A tyrosine sits on a loop between a helix and a strand of the target, a protein-glutamate methylesterase from Bacteroidota, and the starting nanobody (VHH) is modelled against it. Every structure here, and every verdict on whether a change strengthens, weakens or maintains binding, comes from computation rather than measurement.

Target sequence: MKNKYIVALGASAGGLAALSEFFENTLPDGVSYVITTHLYAHQKSRLTEMIQKHSAIDVCTVENNMQIKSNIVYVMPENKTMTIDEGNLILTDRDLSVKVNNAIDMFFVSLAEDTLFRKIAIIFSGMGKDGTKGVKALAKAGAYIIAQTPDTAGEESMPESVIAAGYINAILDPKYMPQAIIDIMTTNESL

Starting binder: QVQLVETGGGLVQPGGSLKLSCAASGSTSSIYLSGWYRQAPGKQRELVATMTSGGSTFSEDSVKGRFTISRDNAKNTVYLQMNSLKPEDTAVYYCNAIPKGSGSPAYWGQGTQVTVSS

Here is the predicted structure of the unmutated complex.
Amino acid sequence: MKNKYIVALGASAGGLAALSEFFENTLPDGVSYVITTHLYAHQKSRLTEMIQKHSAIDVCTVENNMQIKSNIVYVMPENKTMTIDEGNLILTDRDLSVKVNNAIDMFFVSLAEDTLFRKIAIIFSGMGKDGTKGVKALAKAGAYIIAQTPDTAGEESMPESVIAAGYINAILDPKYMPQAIIDIMTTNESL
Amino acid sequence: QVQLVETGGGLVQPGGSLKLSCAASGSTSSIYLSGWYRQAPGKQRELVATMTSGGSTFSEDSVKGRFTISRDNAKNTVYLQMNSLKPEDTAVYYCNAIPKGSGSPAYWGQGTQVTVSS
């Protein structure tokens, strides 16, 4: 019996604080963490380093065709579109002539078509509504959906958009999300 | 900490209307999202409508324009107004409440039967 989990993490403005709080808490073994984000202020390599400072789990920047492994945190690089296919993370160049960045939706929609992994998706702080379309697709594919409590978010609109769309299982402060993942996995294994 | 009780179900003819109520008691100030779900025999439970604590609403396409979620904060009660009912709306209707913050699971009511039949 093989239970492989992906926790897909979508974050934007104000999301680094939430991600840091998330990774500073105990997380279960057997999970692949994939971060999609608009958080590229000045230097793209610094995001991976900044998350690593708060994580006991190894953090790396995604390279094209990287095969996902358990107990690693994967960070989407700047100016790319990322999808997943058969456990491989696939990068293409982002079309910079398109003003709206939908990187979270694009990854989440690709993940919704996956059949290899059990899926948990989390939307953190951010402006706009990226992630909301992807969450709907993931929920319909059986994923467990968590939104950051808006009161704890530096930018409330992204988690609020996901909550208002209605396909949500839990609304949690970032520090409580790791235990929720453990509980979800325990429940699934006992069924 | 939160108890939910649905009322208002019943037998109604096609084209008719019903209003469901979900009365909440206990630690209700923690509720961030309220929802209505339904489950027909042999089918999976499906989302019908939701409302945030701030009043934003969502309705599934199959009920949009016919069903309206609303709330009375003084009574701690969430409603589902169901108009233009069809036989396909026959199901047990459940309300839920998702608390904010601390990792408590969603609270569910026991359900109320709605039957649309001539």
């Amino acid at each position: 019996m093989k239970n492989k989990y992906i926790v897909a993490l979508g974050a934007s403005a104000g999301g680094l604080a939430a991600l840091s709080e998330f990774f500073e808490n105990t997380l279960p073994d057997g999970v692949s963490y994939v971060i999609t984000t608009h958080l590229y202020a000045h230097q793209k390599s610094r995001l991976t380093e900044m998350i690593q400072k708060h994580s006991a789990i190894d953090v790396c920047t995604v390279e094209n065709n990287m095969q996902i492994k358990s107990n690693i945190v994967y960070v989407m690089p700047e100016n790319k579109t990322m999808t997943i296919d058969e456990g491989n993370l696939i990068l293409t160049d982002r079309d910079l002539s398109v003003k709206v960045n939908n990187a979270i939706d694009m990854f989440f929609v690709s993940l919704a078509e996956d059949t290899l992994f059990r899926k948990i998706a989390i939307i953190f702080s951010g402006m706009g509504k990226d992630g909301t379309k992807g969450v709907k697709a993931l929920a319909k594919a059986g994923a467990y959906i968590i939104a950051q409590t808006p009161d704890t978010a530096g930018e409330e609109s992204m988690p609020e958009s996901v909550i208002a769309a209605g396909y949500i299982n839990a609304i949690l402060d970032p520090k409580y999300m790791p235990q929720a993942i453990i509980d979800i996995m325990t429940t699934n294994e006992s069924l | 900490q939160v108890q939910l009780v649905e009322t208002g179900g019943g037998l109604v003819q096609p084209g008719g209307s019903l209003k469901l109520s979900c009365a909440a008691s206990g630690s209700t100030s923690s509720i961030y999202l309220s929802g209505w779900y339904r489950q027909a025999p042999g089918k999976q439970r499906e989302l019908v409508a939701t409302m945030t604590s701030g009043g934003s609403t969502f309705s599934e396409d199959s009920v949009k324009g016919r069903f309206t979620i609303s709330r009375d904060n003084a009574k701690n009660t969430v409603y589902l107004q169901m108009n233009s009912l069809k036989p396909e709306d026959t199901a047990v209707y459940y309300c839920n409440a998702i608390p904010k913050g601390s990792g408590s699971p969603a609270y569910w009511g026991q359900g109320t039967q709605v039957t649309v039949s001539s």

Numbering runs sequentially along each chain rather than by an antibody scheme. Below, residues numbered up to 118 are the binder's, and higher numbers are the target's.

That loop tyrosine, Tyr167, meets the binder's Leu47, Phe58 and Glu60. In CDR1, Tyr32 and Leu33 rest on target Ile163, while CDR3 follows the target strand around Ile171, with Ile98 packing against it and Gly101 bonding to its backbone.

## Mutant 1

Problem: What happens on changing phenylalanine 58 to glycine in CDR2, with isoleucine 98 to valine and proline 99 to threonine in CDR3?

Solution: Predicted affinity is lower. Gly58 gives up the ring's packing on target Ala165 and Tyr167, and Val98 only grazes Ile171, where isoleucine covered Ile168 through Ile171. Thr99 makes no lasting contact, and the binder shifts. Lost hydrophobic packing is a plausible cause.

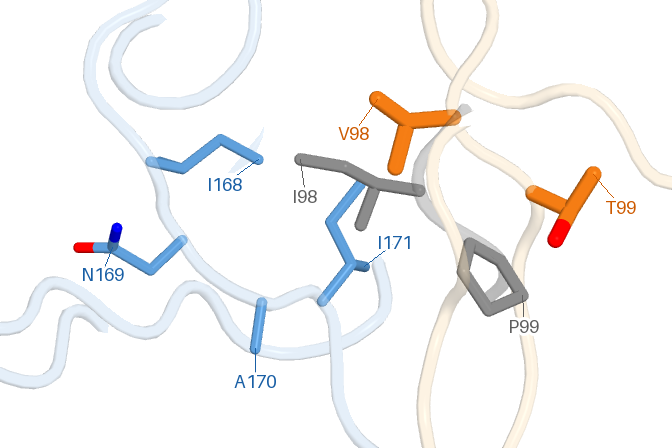
Isoleucine 98 to valine and proline 99 to threonine, with old side chains gray, new ones orange and target Ile168 through Ile171 blue. Here and below, any dashes link polar atoms that lie close in one sampled model; the text counts only contacts that most of the models share.

## Mutant 2

Problem: How does glycine 54 to arginine, in CDR2, fare?

Solution: It is expected to hurt. Arginine forms salt bridges with target Glu156 and Glu160, where glycine had no stable contact, but Gly101 loses its backbone bond to target Asp173. Here the charge pairs may not repay that loss.

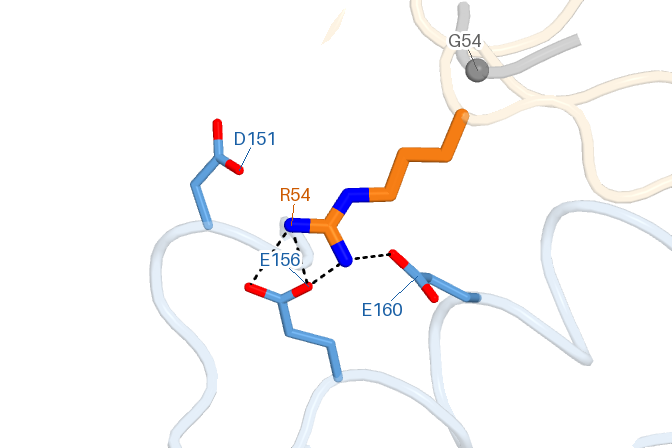
Glycine 54 to arginine, with target Asp151, Glu156 and Glu160.

## Mutant 3

Problem: What does serine 56 to aspartate do in CDR2?

Solution: The modelled interface deteriorates. Neither residue holds a target contact, yet Leu33 leaves target Ile163, and Lys100 and Gly101 leave Thr149. The contacts do not explain why, though added negative charge may suit this acidic site poorly.

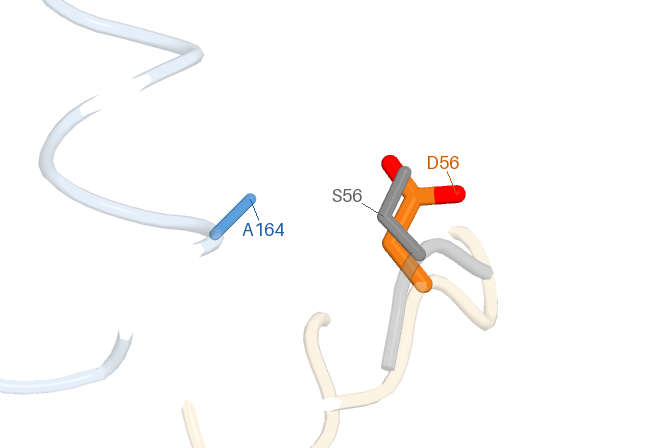
Serine 56 to aspartate, with target Ala164.

## Mutant 4

Problem: What follows from threonine 50 to proline in CDR2?

Solution: By the model, binding is far less likely, and no reliable placement emerges. Thr50 lay against target Gly166. Proline restricts the backbone and removes its amide hydrogen, which could distort this part of the binder.

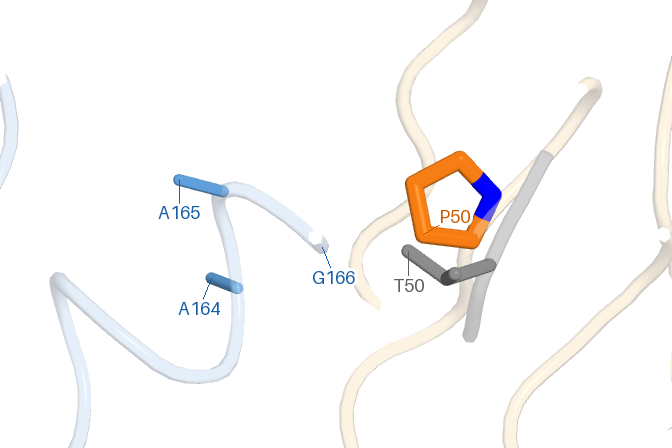
Threonine 50 to proline, overlaid on the earlier pose beside target Ala164, Ala165 and Gly166.

## Mutant 5

Problem: With one change per CDR, how do leucine 33 to isoleucine, threonine 52 to asparagine and glycine 103 to isoleucine perform?

Solution: Together they lower predicted affinity. The binder moves, Asn52 bonds to the backbone of target Glu160, and Ile103 reaches Tyr144, Ala180 and Asp183. However, Ile33 loses Ile163, while Phe58 and Glu60 release Tyr167. The new contacts apparently cannot replace the old.

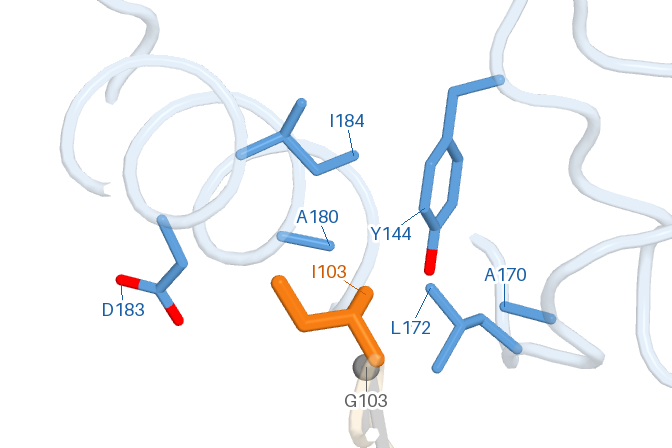
Glycine 103 to isoleucine, with the old binder overlaid on the new pose near target Tyr144, Ala180 and Asp183.

## Mutant 6

Problem: What comes of tyrosine 32 to serine and leucine 33 to phenylalanine in CDR1, plus glycine 103 to arginine in CDR3?

Solution: Predicted affinity falls sharply, and the binder's position becomes uncertain. Tyr32 covered target Pro150, Ile163 and Ile171, a nonpolar patch that serine is probably too small to fill. The bulkier residues at 33 and 103 may also contribute.

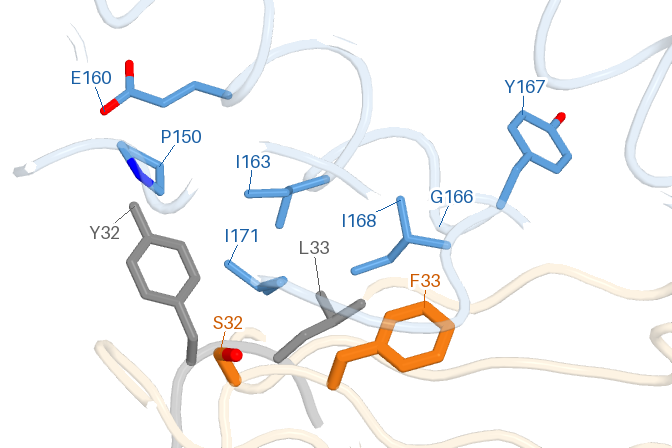
Tyrosine 32 to serine and leucine 33 to phenylalanine, with target Pro150, Ile163 and Ile171.

## Mutant 7

Problem: How about tyrosine 32 to phenylalanine, isoleucine 98 to proline and glycine 103 to asparagine?

Solution: These are expected to hurt greatly, leaving no convincing complex. Phenylalanine keeps the ring at 32, but proline could both bend CDR3 and remove Ile98's packing along target Ile168 through Ile171. Its effect is not isolated.

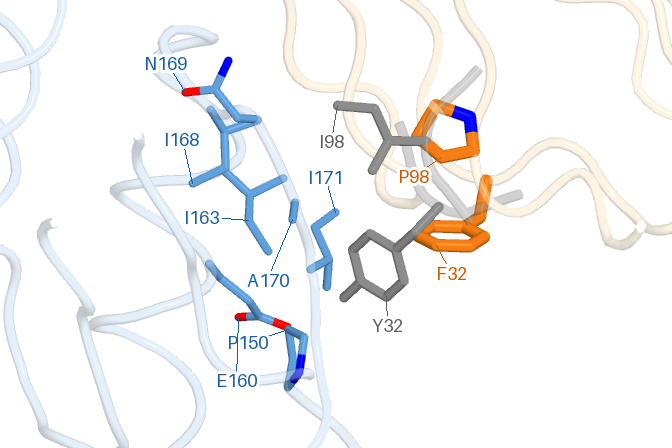
Isoleucine 98 to proline and tyrosine 32 to phenylalanine, overlaid on the earlier pose near target Pro150, Ile163, Ile168 and Ile171.

## Mutant 8

Problem: Where do leucine 33 to tyrosine, phenylalanine 58 to leucine and glycine 101 to tryptophan lead?

Solution: The mutant is much less likely to bind, by the model, which cannot place it reliably. Leu33 touched target Ile163, and Gly101 bonded to the backbones of Ile171 and Asp173. Large rings may crowd both spots, while Leu58 offers Tyr167 less surface.

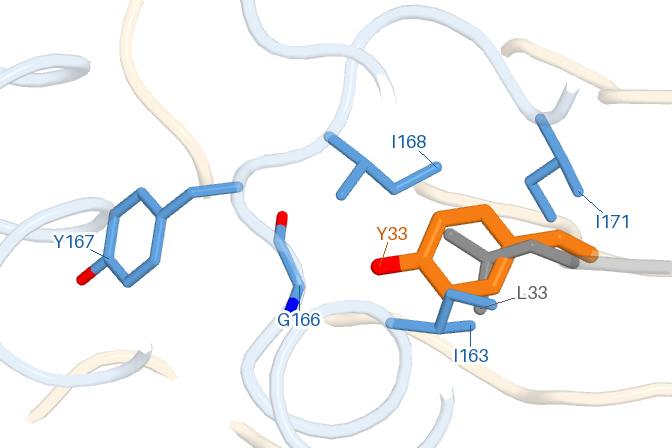
Leucine 33 to tyrosine, with target Ile163, Tyr167 and Ile168.

## Mutant 9

Problem: What is the effect of leucine 33 to tryptophan, phenylalanine 58 to isoleucine and proline 99 to methionine?

Solution: Predicted affinity is far lower, with no dependable structure to inspect. Tryptophan may be too large beside target Ile163, and isoleucine removes the ring against Ala165 and Tyr167. Pro99 only brushed Ile171.

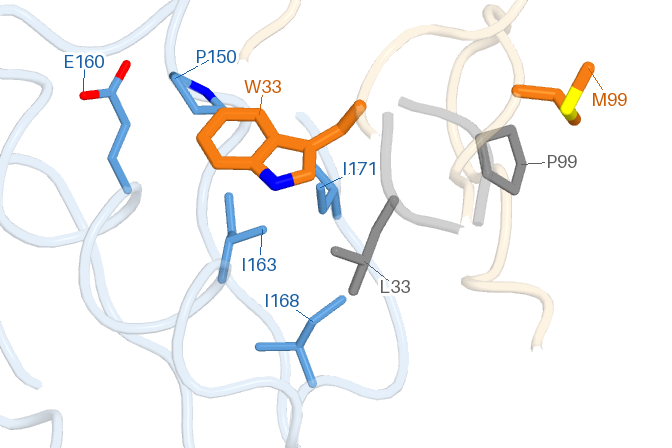
Leucine 33 to tryptophan and proline 99 to methionine, with target Pro150, Ile163 and Ile171.

## Mutant 10

Problem: How does the binder respond to serine 30 to asparagine in CDR1, with lysine 100 to tyrosine and serine 102 to lysine in CDR3?

Solution: The modelled interface improves, and this replaces the starting binder as the best design so far. Tyr100 trades lysine's salt bridge to target Asp151 for hydrogen bonds, and extends its packing from Thr149 to Pro150, Asp151 and Ile171. A ring with a hydroxyl seems suited to this partly polar patch. Lys102 lies against Tyr176 and bonds through its backbone to Asp173, which Gly101 releases. Asn30 makes no lasting contact, so the CDR3 changes are the likelier contributors.

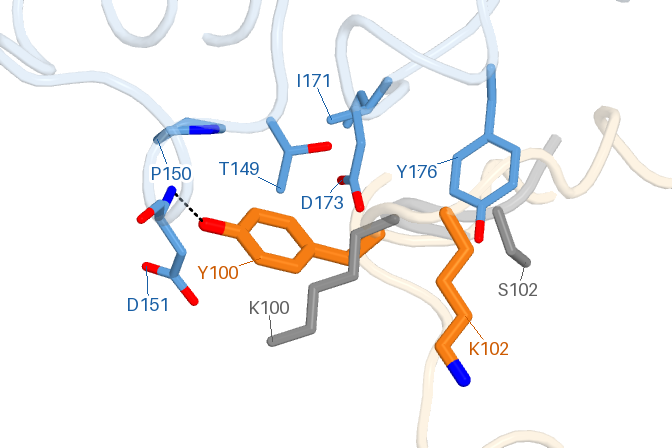
Lysine 100 to tyrosine and serine 102 to lysine, with target Pro150, Asp151, Asp173 and Tyr176.

## Mutant 11

Problem: On this new background, what does phenylalanine 58 to tyrosine do?

Solution: Predicted affinity drops steeply. The ring keeps target Ala165 but loses Tyr167. Elsewhere, Tyr100 leaves Pro150 and Lys102 loses its bonds to Asp173. Accommodating the hydroxyl may disturb the fit as far away as CDR3.

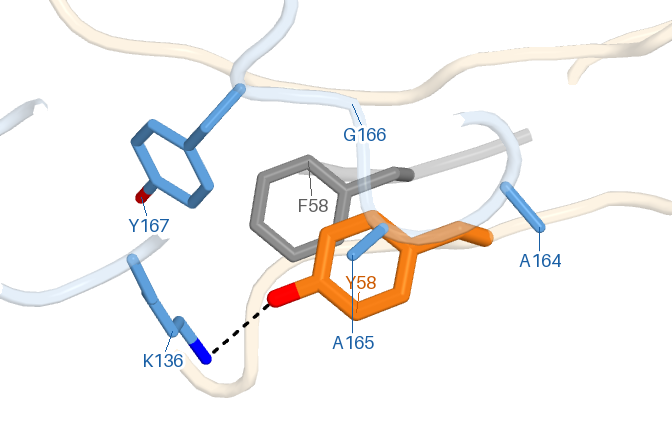
Phenylalanine 58 to tyrosine, with target Lys136, Ala165 and Tyr167.

## Mutant 12

Problem: Within CDR3, what results from isoleucine 98 to phenylalanine, tyrosine 100 to tryptophan and glycine 103 to proline?

Solution: The modelled interface deteriorates badly. Phe98 loses target Ala170, and Trp100 loses the bond to Asp151's backbone, although Pro103 settles on Leu172 and Tyr176. The binder shifts, taking Leu47 and Phe58 off Tyr167, perhaps because the larger rings need room.

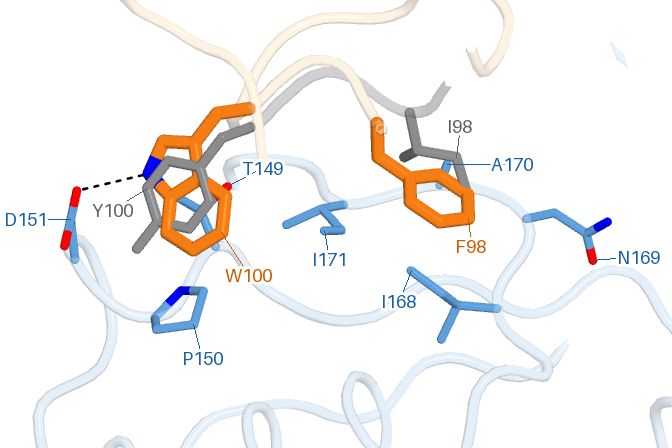
Tyrosine 100 to tryptophan and isoleucine 98 to phenylalanine, with target Asp151, Ala170 and Ile171.

## Mutant 13

Problem: What if glycine 54 to arginine, phenylalanine 58 to tyrosine and proline 99 to threonine come together?

Solution: Predicted affinity is higher, and all three changes carry forward. In a shifted pose, Arg54 forms salt bridges with target Asp151 and Glu156 and lies against Glu160. Tyr32 gains packing on Pro150 and a hydrogen bond to Glu160. Tyr58 again keeps Ala165 without Tyr167, and Thr99 only skims Ile171.

Arg54 and Tyr58 were each unfavorable alone in earlier designs. Their value evidently depends on context, possibly because this pose engages the acidic patch better.

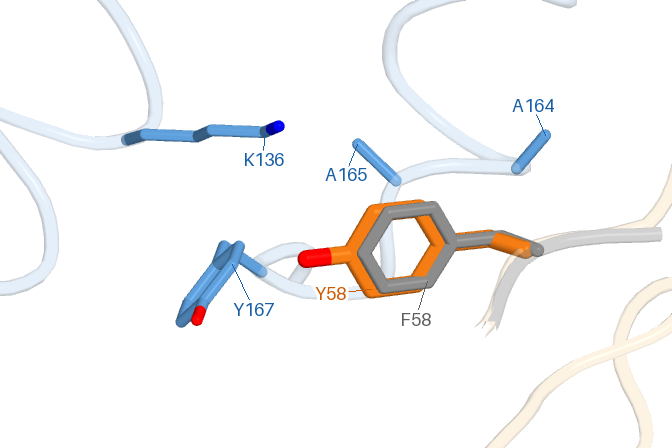
Phenylalanine 58 to tyrosine, with the old binder overlaid on the new pose near target Ala165 and Tyr167.

## Mutant 14

Problem: How do arginine 54 to glycine, glycine 101 to serine and lysine 102 to arginine compare with the best design so far?

Solution: Binding becomes far less likely, by the model, and the pose is unresolved. Glycine cannot supply Arg54's salt bridges to target Asp151 and Glu156. Serine may also hinder backbone pairing with Ile171 and Asp173, and Arg102 may fit Tyr176 differently.

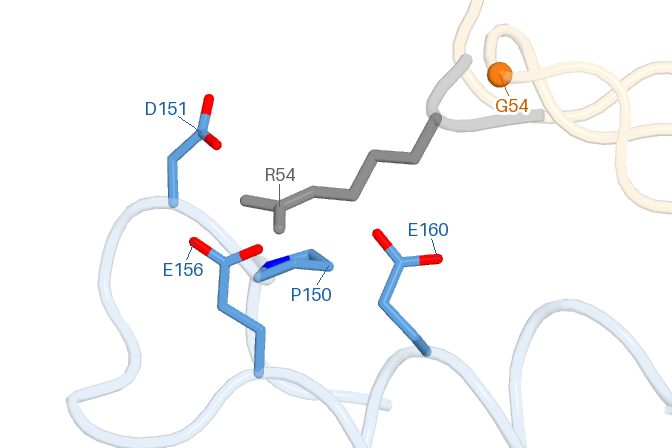
Arginine 54 to glycine, with target Asp151, Glu156 and Glu160.

## Mutant 15

Problem: What happens with serine 56 to tryptophan in CDR2, plus glycine 103 to valine and serine 104 to leucine in CDR3?

Solution: The set is expected to hurt considerably. By now Ser56 hydrogen-bonds to target Glu160, and Ser104 to the backbone of Ile171. Their replacements still pack but lose those bonds, Val103 holds no contact, and Tyr32 leaves Pro150 and Glu160. Small hydroxyl groups appear more useful here than bulk.

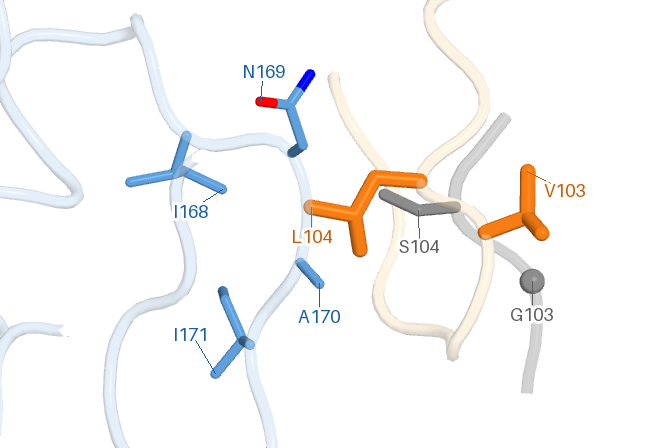
Serine 104 to leucine and glycine 103 to valine, with the old binder overlaid on the new pose near target Ile168 through Ile171.

## Mutant 16

Problem: How do threonine 50 to tryptophan, serine 56 to tryptophan and glycine 101 to tyrosine fare?

Solution: Predicted affinity is much lower, and no credible arrangement appears. The old residues all made hydrogen bonds: Thr50 to the backbone of target Ala164, Ser56 to Glu160, and Gly101 to the backbones of Ile171 and Asp173. Aromatic rings probably obstruct such close approaches.

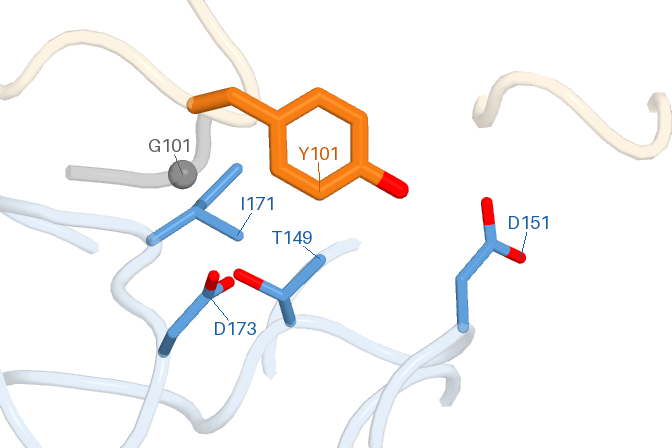
Glycine 101 to tyrosine, overlaid on the earlier pose near target Thr149, Ile171 and Asp173.

## Mutant 17

Problem: What does glycine 103 to isoleucine do alone?

Solution: It is expected to help, and the change is kept. Isoleucine only grazes target Leu172, much as glycine did, and Tyr32 stops packing against Glu160. The contacts do not explain the gain, though a less flexible CDR3 is one possibility.

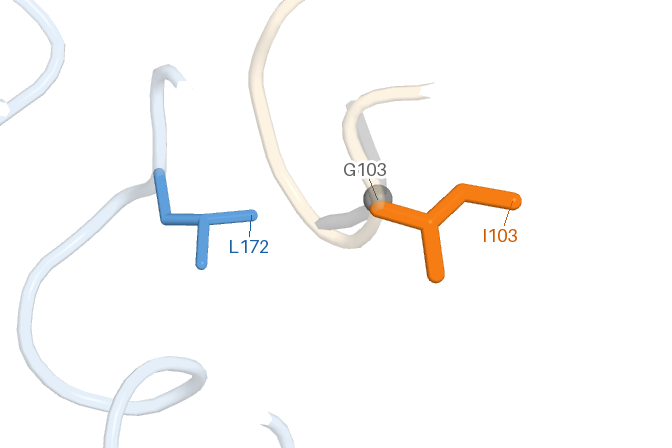
Glycine 103 to isoleucine, with target Leu172.

## Mutant 18

Problem: What follows from threonine 52 to lysine, arginine 54 to tyrosine and tyrosine 100 to valine?

Solution: The model finds binding far less likely and settles on no trustworthy pose. Thr52 hydrogen-bonded to target Glu160, Arg54 paired with Asp151 and Glu156, and Tyr100 covered Thr149 and Ile171. Lysine's charge at 52 apparently cannot make up for what is removed.

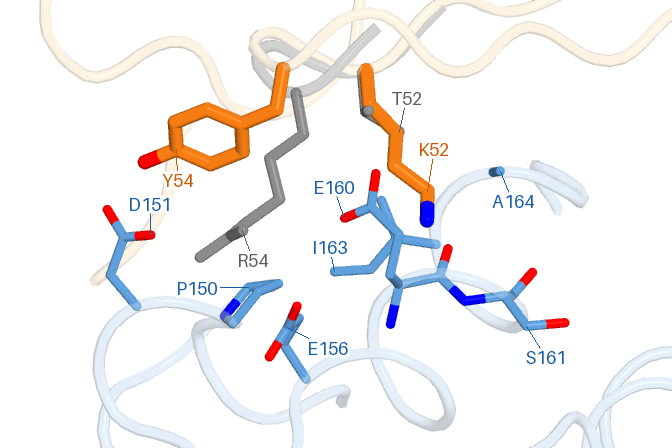
Threonine 52 to lysine and arginine 54 to tyrosine, overlaid on the earlier pose near target Asp151, Glu156 and Glu160.

## What this target wants

The best design overall is mutant 17, with predicted affinity far above the starting binder's. It carries Asn30, Arg54, Tyr58, Thr99, Tyr100, Lys102 and Ile103.

Final binder: QVQLVETGGGLVQPGGSLKLSCAASGSTSNIYLSGWYRQAPGKQRELVATMTSRGSTYSEDSVKGRFTISRDNAKNTVYLQMNSLKPEDTAVYYCNAITYGKISPAYWGQGTQVTVSS

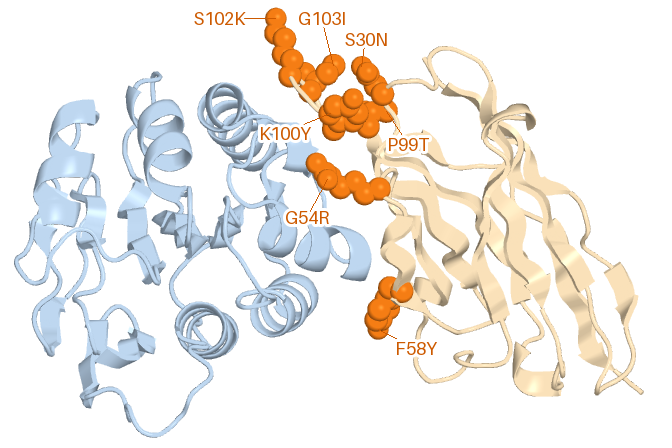
The final complex, with the target pale blue, the binder pale orange and side chains that differ from the start as orange spheres.

The predictions favor a closely fitted hydrophobic center, with the binder's Tyr32, Leu33, Ile98 and Tyr100 covering target Pro150, Ile163, Ile168 and Ile171. That suggests tyrosine rings at 32 and 100 and medium aliphatic side chains at 33 and 98. Along the target strand, they favor small residues, with Gly101 and Ser104 bonding to its backbone, while the long Lys102 rests on target Tyr176.

At the acidic patch, the final model favors a positive Arg54 for target Asp151 and Glu156, and hydroxyl-bearing Tyr32, Thr52 and Ser56 for Glu160. Target Ala164 through Tyr167 takes hydrogen bonds from the binder's Tyr37, Thr50 and Glu60, and packing from Leu47 and an aromatic ring at 58.

The predictions disfavor proline at 50 and aspartate at 56. They also argue against large rings at 33, 50, 56 or 101 and against replacing Tyr32 or Ile98, although that evidence comes from combined changes. Added contacts alone do not ensure higher predicted affinity, so each change is best judged together with its neighbors and the pose they produce.